# An antibody against transcription elongation factor 1 homolog

The target is transcription elongation factor 1 homolog, a small eukaryotic protein.

Target sequence: MGRRKSKRKPPPKKKMTGNLDTQFTCPFCNHEKSCDVKMDRARNTGVISCTVCLEEFQTPITYLSEAVDVYSDWIDACEAANQ

The binder is an antibody Fv, numbered sequentially along each chain.

Starting design: VH: QVQLVQSGAEVKKPGSSVKVSCKASGGSVRLWVISWVRQAPGQGLEWMGWIKLGRGKTNYAQKFQGRVIITADESSNTAYMELNSLKSEDTAVYYCAKHGQKLTASDTTRTLRGAAIWGQGTMVTVSS VL: DIVLTQTPLSLPVSLGDQASISCRSSQSLLDSDGDNRLHWYLQKPGQSPKLLIYKASNRFSGVPDRFSGSGSGTDFTLKISRVEAEDLGVYFCSQASVDYPVTFGAGTKLELK

Predicted complex (target, then binder):
């Protein structure tokens, strides 16, 4: 049986001071660079929202989570709902 | 481009039915929530009901319960609103509109948001 | 049903005026996440409604910054700092949720004096 892979790396970090470089394509309306992520680390909650169609998603986060992890959870949830 | 495109204007007699279509395009529409809203001439906006496209779950305004049927065809990404037993008071422009929503990992709609995308409207005239 | 009461129903203005429109809800629109379920739309003659403000105070994409929304709970206000000709039309407040029927205010017609 296959062996476990090495420990997961953190996602790559962007060097920019703002969050504009981490904007994502909305899985509901397909508009590029339309999603904003809010990371509430005190409450361990991430919220991603589309500024074009106003779809939103909320998921638990950890101190290691980045915006891309919230987006990936949203994509996974959308894919699961389509099965 | 995300759009809602509605069927054309209709002229109907009292006692008949009308079925208006609303085709969604430009997105992954399966989880979309579509409202139907009407506006009589010179009047305000009146919500009729909504549908979740992929599952067909509906919610109707009490005023229209029993007269309105909202459906969806997943294969064509089209919502339909059928209003039965038409009266002259049903003369209005009928709109479809897509709400945003807040979802969780369980794909449970926690709440609705504003309607960011509206169809162009469909005039339905009910006259003898 | 949640009743939304708009005042005034008609608001005559001159271009360049400041305008203010009130929406009062029969029940609190503040949810457990701290968001108000109150939205503002503009309907210009012959057009579909267009979203202006969502969750009481957030400007929708493409809406000029002369539009601002404020308020929480039951009392909400839409302000236009300098009215332009393209702002004329009927303004509606609306609430949306899964627990209650969607409702609209009666509308406020913004028109030239």
């Amino acid at each position: 049986m296959g062996r476990r892979k090495s420990k997961r790396k953190p996602p790559p970090k962007k060097k920019m001071t703002g969050n504009l470089d981490t904007q994502f394509t909305c899985p509901f309306c397909n508009h590029e660079k339309s999603c904003d992520v809010k990371m509430d680390r005190a409450r361990n909650t991430g919220v991603i929202s589309c500024t074009v169609c106003l779809e939103e998603f909320q998921t638990p986060i950890t101190y290691l989570s980045e915006a891309v992890d919230v987006y990936s959870d949203w994509i996974d949830a959308c894919e699961a709902a389509n099965q | 481009q995300v759009q809602l495109v509605q069927s054309g204007a209709e002229v109907k007699k009292p006692g008949s039915s009308v079925k208006v279509s609303c085709k969604a395009s430009g997105g992954s529409v399966r989880l979309w929530v579509i409202s139907w809203v009407r506006q009589a001439p010179g009047q305000g906006l009146e919500w009729m009901g909504w549908i979740k496209l992929g599952r067909g779950k509906t919610n109707y305004a009490q005023k229209f319960q029993g007269r309105v049927i909202i459906t969806a065809d997943e294969s064509s990404n089209t919502a339909y609103m059928e209003l039965n037993s038409l009266k002259s008071e049903d003369t209005a422009v009928y709109y479809c509109a897509k709400h945003g929503q807040k979802l969780t990992a369980s794909d449970t709609t926690r709440t609705l948001r504003g309607a960011a995308i509206w169809g162009q409207g469909t005039m339905v005239t009910v006259s003898s | 049903d949640i009743v939304l009461t708009q005042t005034p129903l008609s608001l005559p203005v001159s271009l360049g005026d400041q305008a203010s429109i009130s929406c009062r809800s029969s029940q609190s629109l503040l949810d457990s996440d701290g968001d108000n379920r109150l939205h503002w739309y503009l309907q210009k003659p012959g057009q579909s409604p267009k979203l202006l403000i969502y969750k009481a105070s957030n400007r929708f994409s493409g809406v000029p910054d002369r539009f601002s929304g404020s308020g929480s709970g039951t009392d909400f206000t839409l302000k236009i700092s300098r009215v332009e000709a393209e702002d004329l039309g009927v303004y509606f407040c609306s609430q949306a949720s899964v627990d209650y029927p969607v409702t609209f205010g009666a509308g406020t017609k913004l028109e030239l004096k």

The site on the target spans a strand from L54 to P60, loops around F28 and C53, and a helix bearing A81 and N82. All structures and binding outcomes here are computed, not measured in the lab. Each variant is compared with the template, the best design so far.

## Heavy-chain loops at target F28 and the strand

Should heavy-chain Q101→W + K102→S be avoided?

Result: Yes, predicted binding drops. In the template, Q101 hydrogen-bonds to target E55 and pairs backbones with E56, while K102 lies against target E56 and hydrogen-bonds to Q58. The variant cannot be placed reliably on the target, and neither change can be blamed alone.

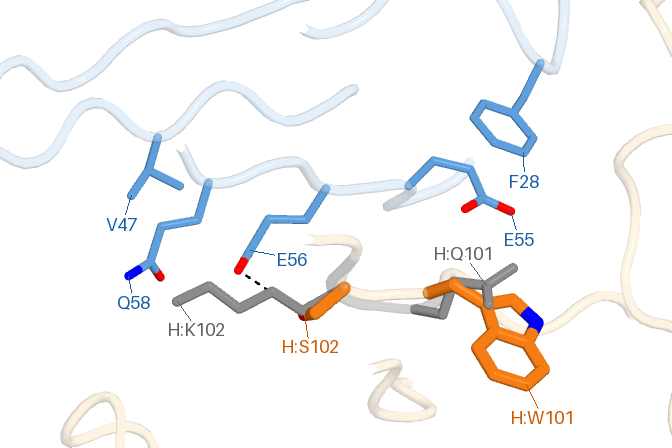
Heavy-chain Q101→W + K102→S near target E55, E56 and Q58, with old side chains gray, new ones orange and target residues blue. Here and below, any dashes link polar atoms that lie close in one sampled model; only those that persist from model to model count as bonds in the text.

Does heavy-chain W32→F sacrifice binding strength?

Result: No, modelled strength is about the same, and the template stays. Both rings rest against target F28, but phenylalanine lacks the ring NH that hydrogen-bonds to its backbone. That bond appears dispensable while aromatic packing remains.

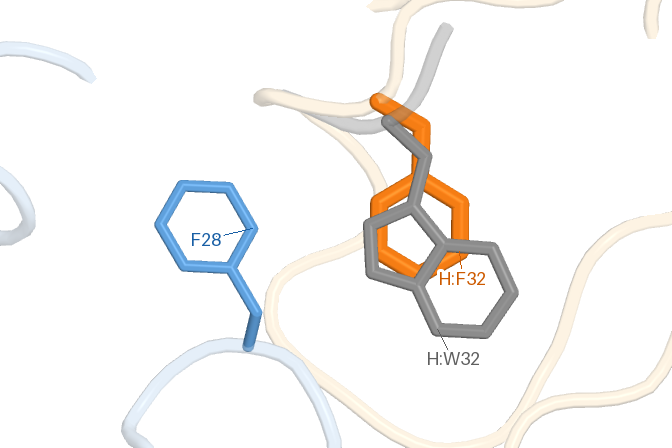
Heavy-chain W32→F beside target F28.

How does predicted affinity respond to heavy-chain L31→I + T104→I?

Result: Predicted affinity holds steady, so neither change is kept. I31 meets target F28 and A81 as leucine does, and I104, like threonine, only grazes target Q58. Similar contacts probably explain the similar outcome.

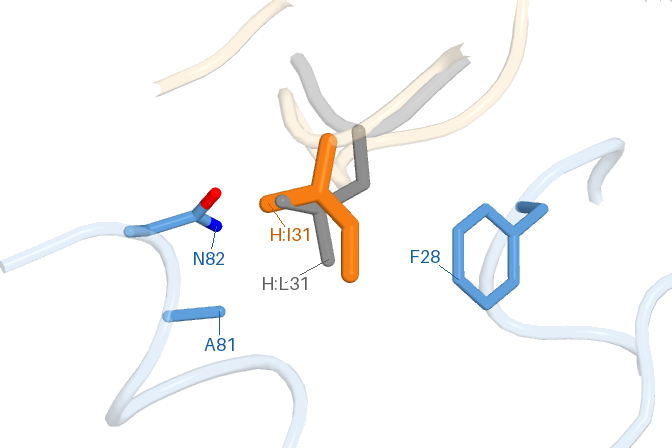
Heavy-chain L31→I near target F28, A81 and N82.

Would heavy-chain T104→Y make the binder better?

Result: Probably, yes, and this variant becomes the template. Threonine only brushes target F57 and Q58, whereas tyrosine packs against Q58. Heavy-chain L31 also gains contact with target C78. The long, flat ring plausibly reaches a surface that threonine and isoleucine cannot cover.

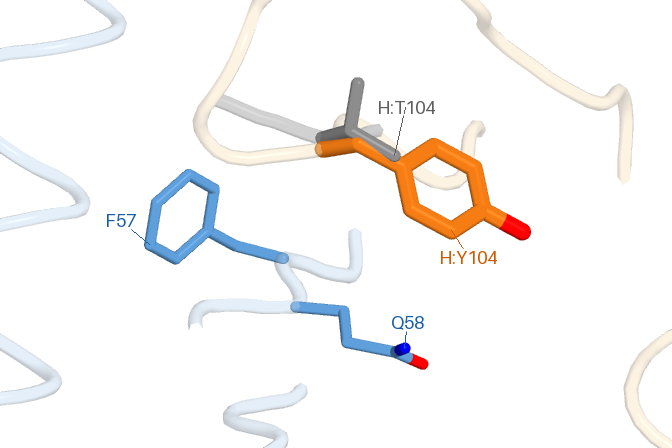
Heavy-chain T104→Y beside target F57 and Q58.

## The flanks of the site and the base of CDR-H3

Should heavy-chain S28→R + light-chain Y54→F be avoided?

Result: Not necessarily; the pair is predicted to be neutral and is not kept. Heavy-chain position 28 bonds to target F28 backbone to backbone, which arginine does too. The light-chain ring still rests on target L54, suggesting that its hydroxyl adds little.

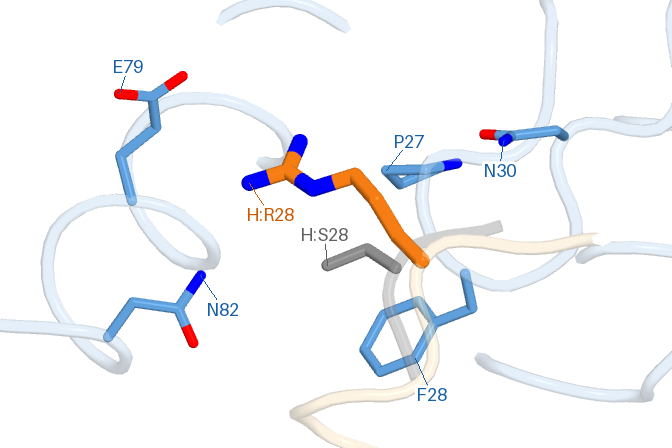
Heavy-chain S28→R near target P27, F28 and N30.

Does heavy-chain K98→N sacrifice binding strength?

Result: Yes, predicted strength is sacrificed, so K98 stays. Lysine forms a salt bridge with target E55, while the shorter, neutral asparagine hardly reaches E55 or C53. Losing the charge pair is the likely cause, though heavy-chain L31 also parts from target C78.

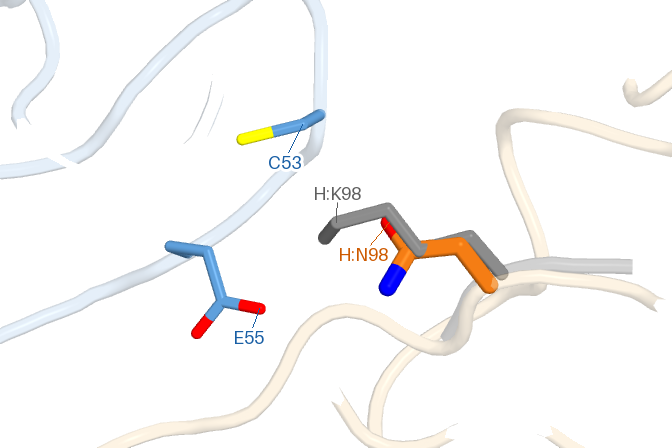
Heavy-chain K98→N beside target C53 and E55.

What happens to predicted affinity with heavy-chain R30→Y?

Result: It holds steady, and the template is unchanged. Arginine only skims target N82, whereas tyrosine lies against target C78 and N82 and hydrogen-bonds to the C78 backbone. These added contacts bring no evident benefit.

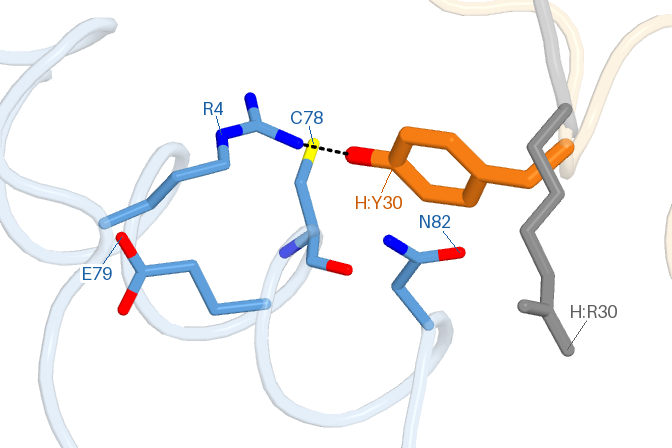
Heavy-chain R30→Y near target C78, E79 and N82.

## CDR-H3 along the strand, and neighboring CDR-H1

Would heavy-chain Y104→V + D107→V make the binder better?

Result: Probably not; it looks worse and is set aside. Valine at 104 scarcely touches target Q58, and position 107 has no lasting target contact in either form. Heavy-chain L31 loses target A81, although other residues gain contacts with target E55 and E56. Losing the ring fits the earlier tyrosine result, but an indirect effect of D107→V is possible.

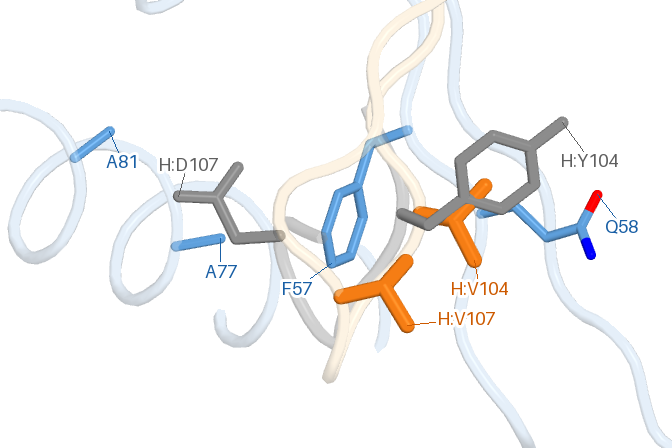
Heavy-chain Y104→V + D107→V with target F57, Q58, A77 and A81.

Should heavy-chain Q101→R be avoided?

Result: Yes, computed binding drops, so Q101 stays. Both residues use their backbone to hydrogen-bond with target E55 and E56, and heavy-chain S28 even gains a bond to target N30. The contacts do not explain the drop, but nearby acids evidently do not guarantee that a positive charge helps.

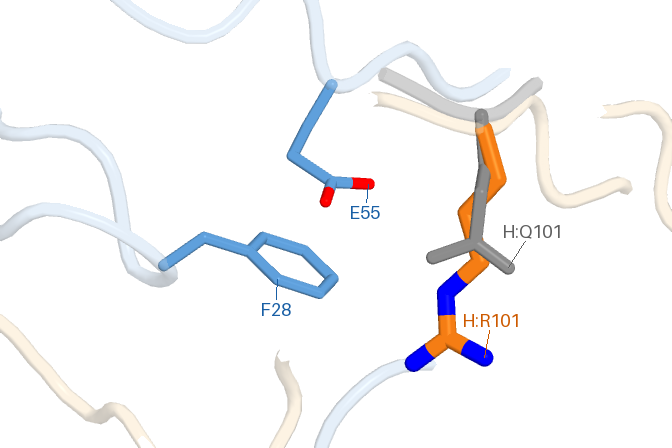
Heavy-chain Q101→R near target F28 and E55.

Does heavy-chain G26→Q + L103→F sacrifice binding strength?

Result: No, predicted strength improves, and both changes enter the template. Q26 hydrogen-bonds to the backbone of target C29, which glycine only brushes. F103 keeps the backbone pairing with target E56 and Q58 and adds packing against F28, a natural partner for an aromatic ring. Heavy-chain Q101 also settles against target E55, and heavy-chain K102 forms a salt bridge with target E56. Either change, or both, could be responsible.

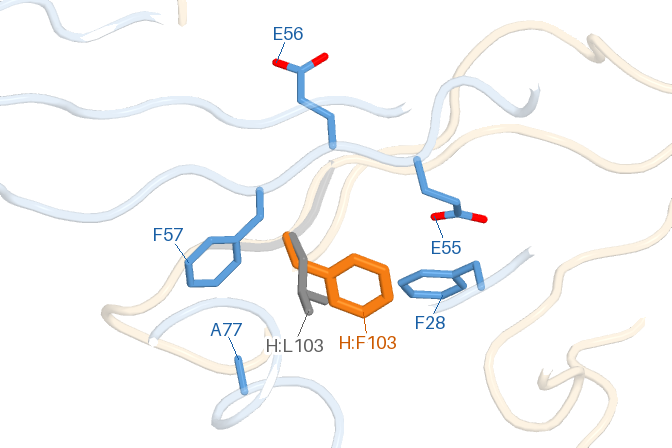
Heavy-chain L103→F near target F28, E56 and F57.

## The target's helix and the ends of its strand

How does predicted affinity respond to heavy-chain L31→P + G100→L?

Result: Predicted affinity falls sharply, and the template stays. L31 normally nestles against target F28, C78 and A81, while G100 lightly touches target C53, L54 and E55. No reliable bound arrangement emerges for the variant. Proline may distort CDR-H1, or leucine may crowd a space that suits glycine.

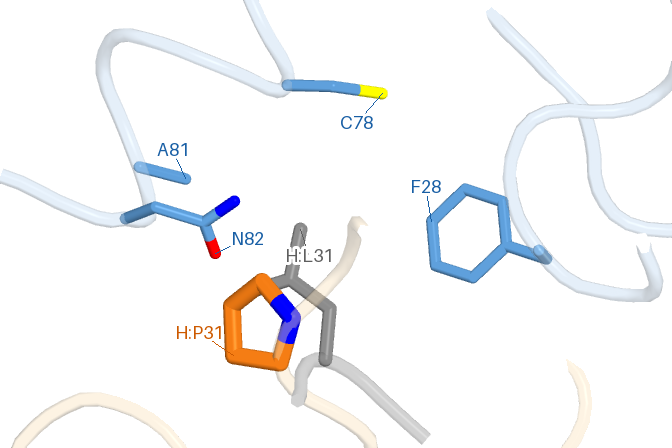
Heavy-chain L31→P near target F28, C78 and A81.

Would heavy-chain L31→F + K98→H make the binder better?

Result: Probably not; it looks far worse and is dropped. F31 touches target A81 and N82 but gives up leucine's contacts with F28 and C78. H98 still lies against target C53 and E55, with a hydrogen bond replacing the salt bridge. Light-chain K55 also loses its salt bridge to target E56. These losses probably outweigh the contacts gained elsewhere, though each change's share is unknown.

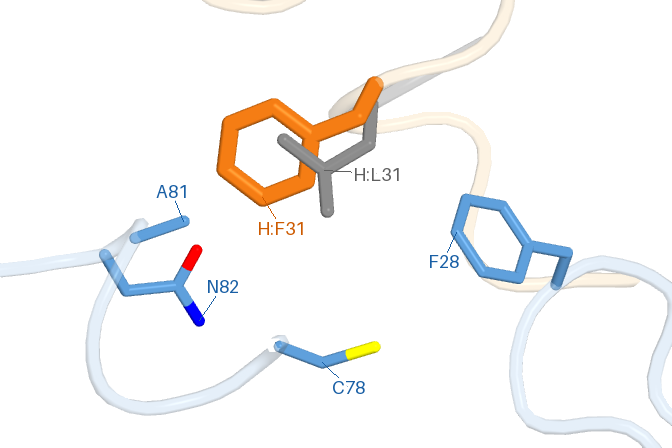
Heavy-chain L31→F with target F28, C78, A81 and N82.

Should heavy-chain A105→V + light-chain F60→W be avoided?

Result: Yes, binding is expected to drop, so neither is kept. V105 retains alanine's contacts with target F57, Q58 and T59 and adds P60. Light-chain W60 retains target V52 and L54 and adds T51. However, heavy-chain A116 loses target L54, hinting that the extra bulk disturbs the fit nearby.

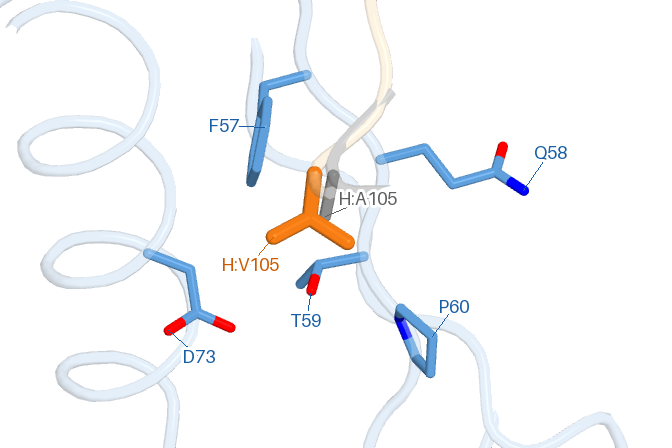
Heavy-chain A105→V beside target F57, Q58, T59 and P60.

## Around target E55 and E56

Does heavy-chain K102→R + R113→I sacrifice binding strength?

Result: No, modelled strength improves, and both changes join the template. R102 keeps the salt bridge to target E56 and the hydrogen bond to Q58, and its packing shifts from E56 and Q58 to E56 and V47. I113 rests against target E56, which R113 only grazes. Heavy-chain Q101 gains a backbone bond to target L54, while heavy-chain L31 loses target C78. A closer fit along the strand may explain the gain, but neither change is tested alone.

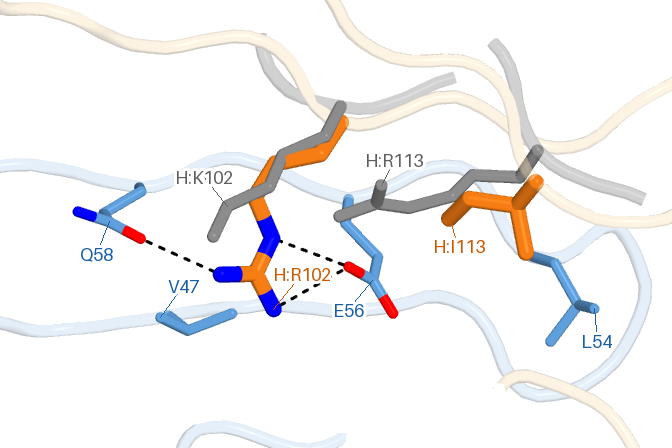
Heavy-chain K102→R + R113→I near target V47, L54, E56 and Q58.

What happens to predicted affinity with heavy-chain W32→L + Q101→R?

Result: It falls steeply, and the template stands. L32 still touches target F28 but cannot hydrogen-bond to it. R101 gains a salt bridge with target E55 yet loses the backbone bond to L54. Heavy-chain Q26, S28 and L31 lose contacts too, although heavy-chain F103 and I113 gain some. Since phenylalanine is tolerated at 32, an aromatic ring may help seat CDR-H1, but Q101→R is also unfavorable by itself.

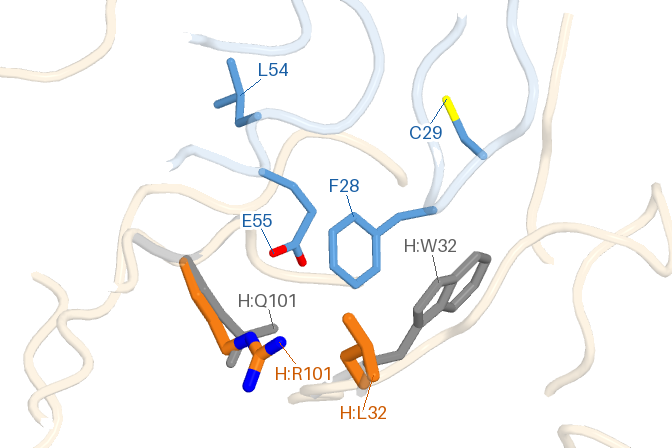
Heavy-chain W32→L + Q101→R near target F28, C29, L54 and E55.

Would heavy-chain Q101→R + light-chain D33→N make the binder better?

Result: Probably not; it looks worse and is not kept. R101 loses glutamine's packing against target E55 and its backbone bond to L54. Light-chain D33 only brushes target Q58, and N33 makes no consistent contact. Arginine is the likelier cause, given its earlier result alone.

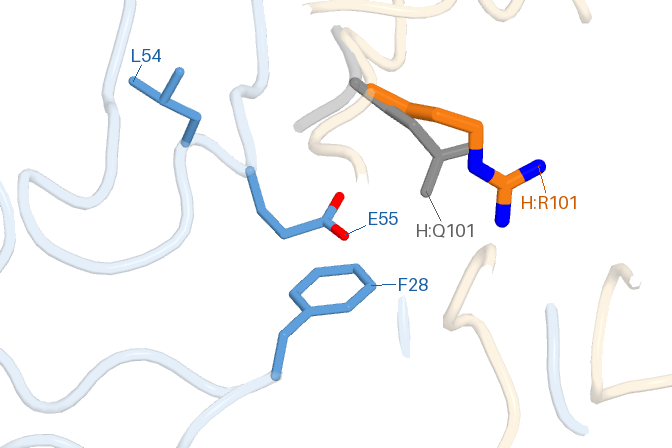
Heavy-chain Q101→R beside target F28, L54 and E55.

## The whole interface

The best design carries heavy-chain G26→Q + K102→R + L103→F + T104→Y + R113→I, with the light chain unchanged. It is predicted to bind far better than the start, and its interface is modelled with confidence.

Final design: VH: QVQLVQSGAEVKKPGSSVKVSCKASQGSVRLWVISWVRQAPGQGLEWMGWIKLGRGKTNYAQKFQGRVIITADESSNTAYMELNSLKSEDTAVYYCAKHGQRFYASDTTRTLIGAAIWGQGTMVTVSS VL: DIVLTQTPLSLPVSLGDQASISCRSSQSLLDSDGDNRLHWYLQKPGQSPKLLIYKASNRFSGVPDRFSGSGSGTDFTLKISRVEAEDLGVYFCSQASVDYPVTFGAGTKLELK

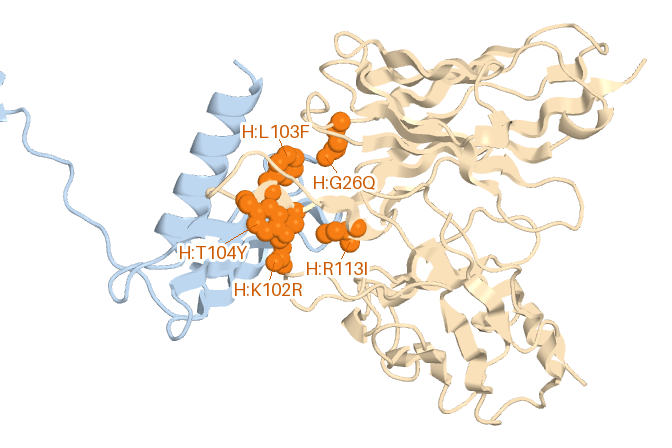
The final complex, with the target pale blue, the binder pale orange and side chains that differ from the start as orange spheres.

The predictions favor a CDR-H3 that pairs its backbone with the target strand through heavy-chain positions 101, 103 and 105. Along it, they favor lysine at 98 and glutamine at 101 for target E55, a positive side chain at 102 for target E56, and tyrosine at 104 for target Q58. Only the tyrosine's gain is isolated; heavy-chain Q26 with F103, and R102 with I113, are supported as pairs.

Around target F28, the preferred heavy-chain residues are leucine or isoleucine at 31 and aromatic rings at 32 and 103. Light-chain rings at 54 and 60 cover target L54, and light-chain K55 pairs with target E56. Heavy-chain positions 28 and 30 appear tolerant.

The predictions argue against heavy-chain Q101→R and against removing the heavy-chain K98 salt bridge. On evidence from paired changes only, they also disfavor proline or phenylalanine at heavy-chain 31, leucine at 32, and extra bulk at heavy-chain 100, 101 and 105 or light-chain 60.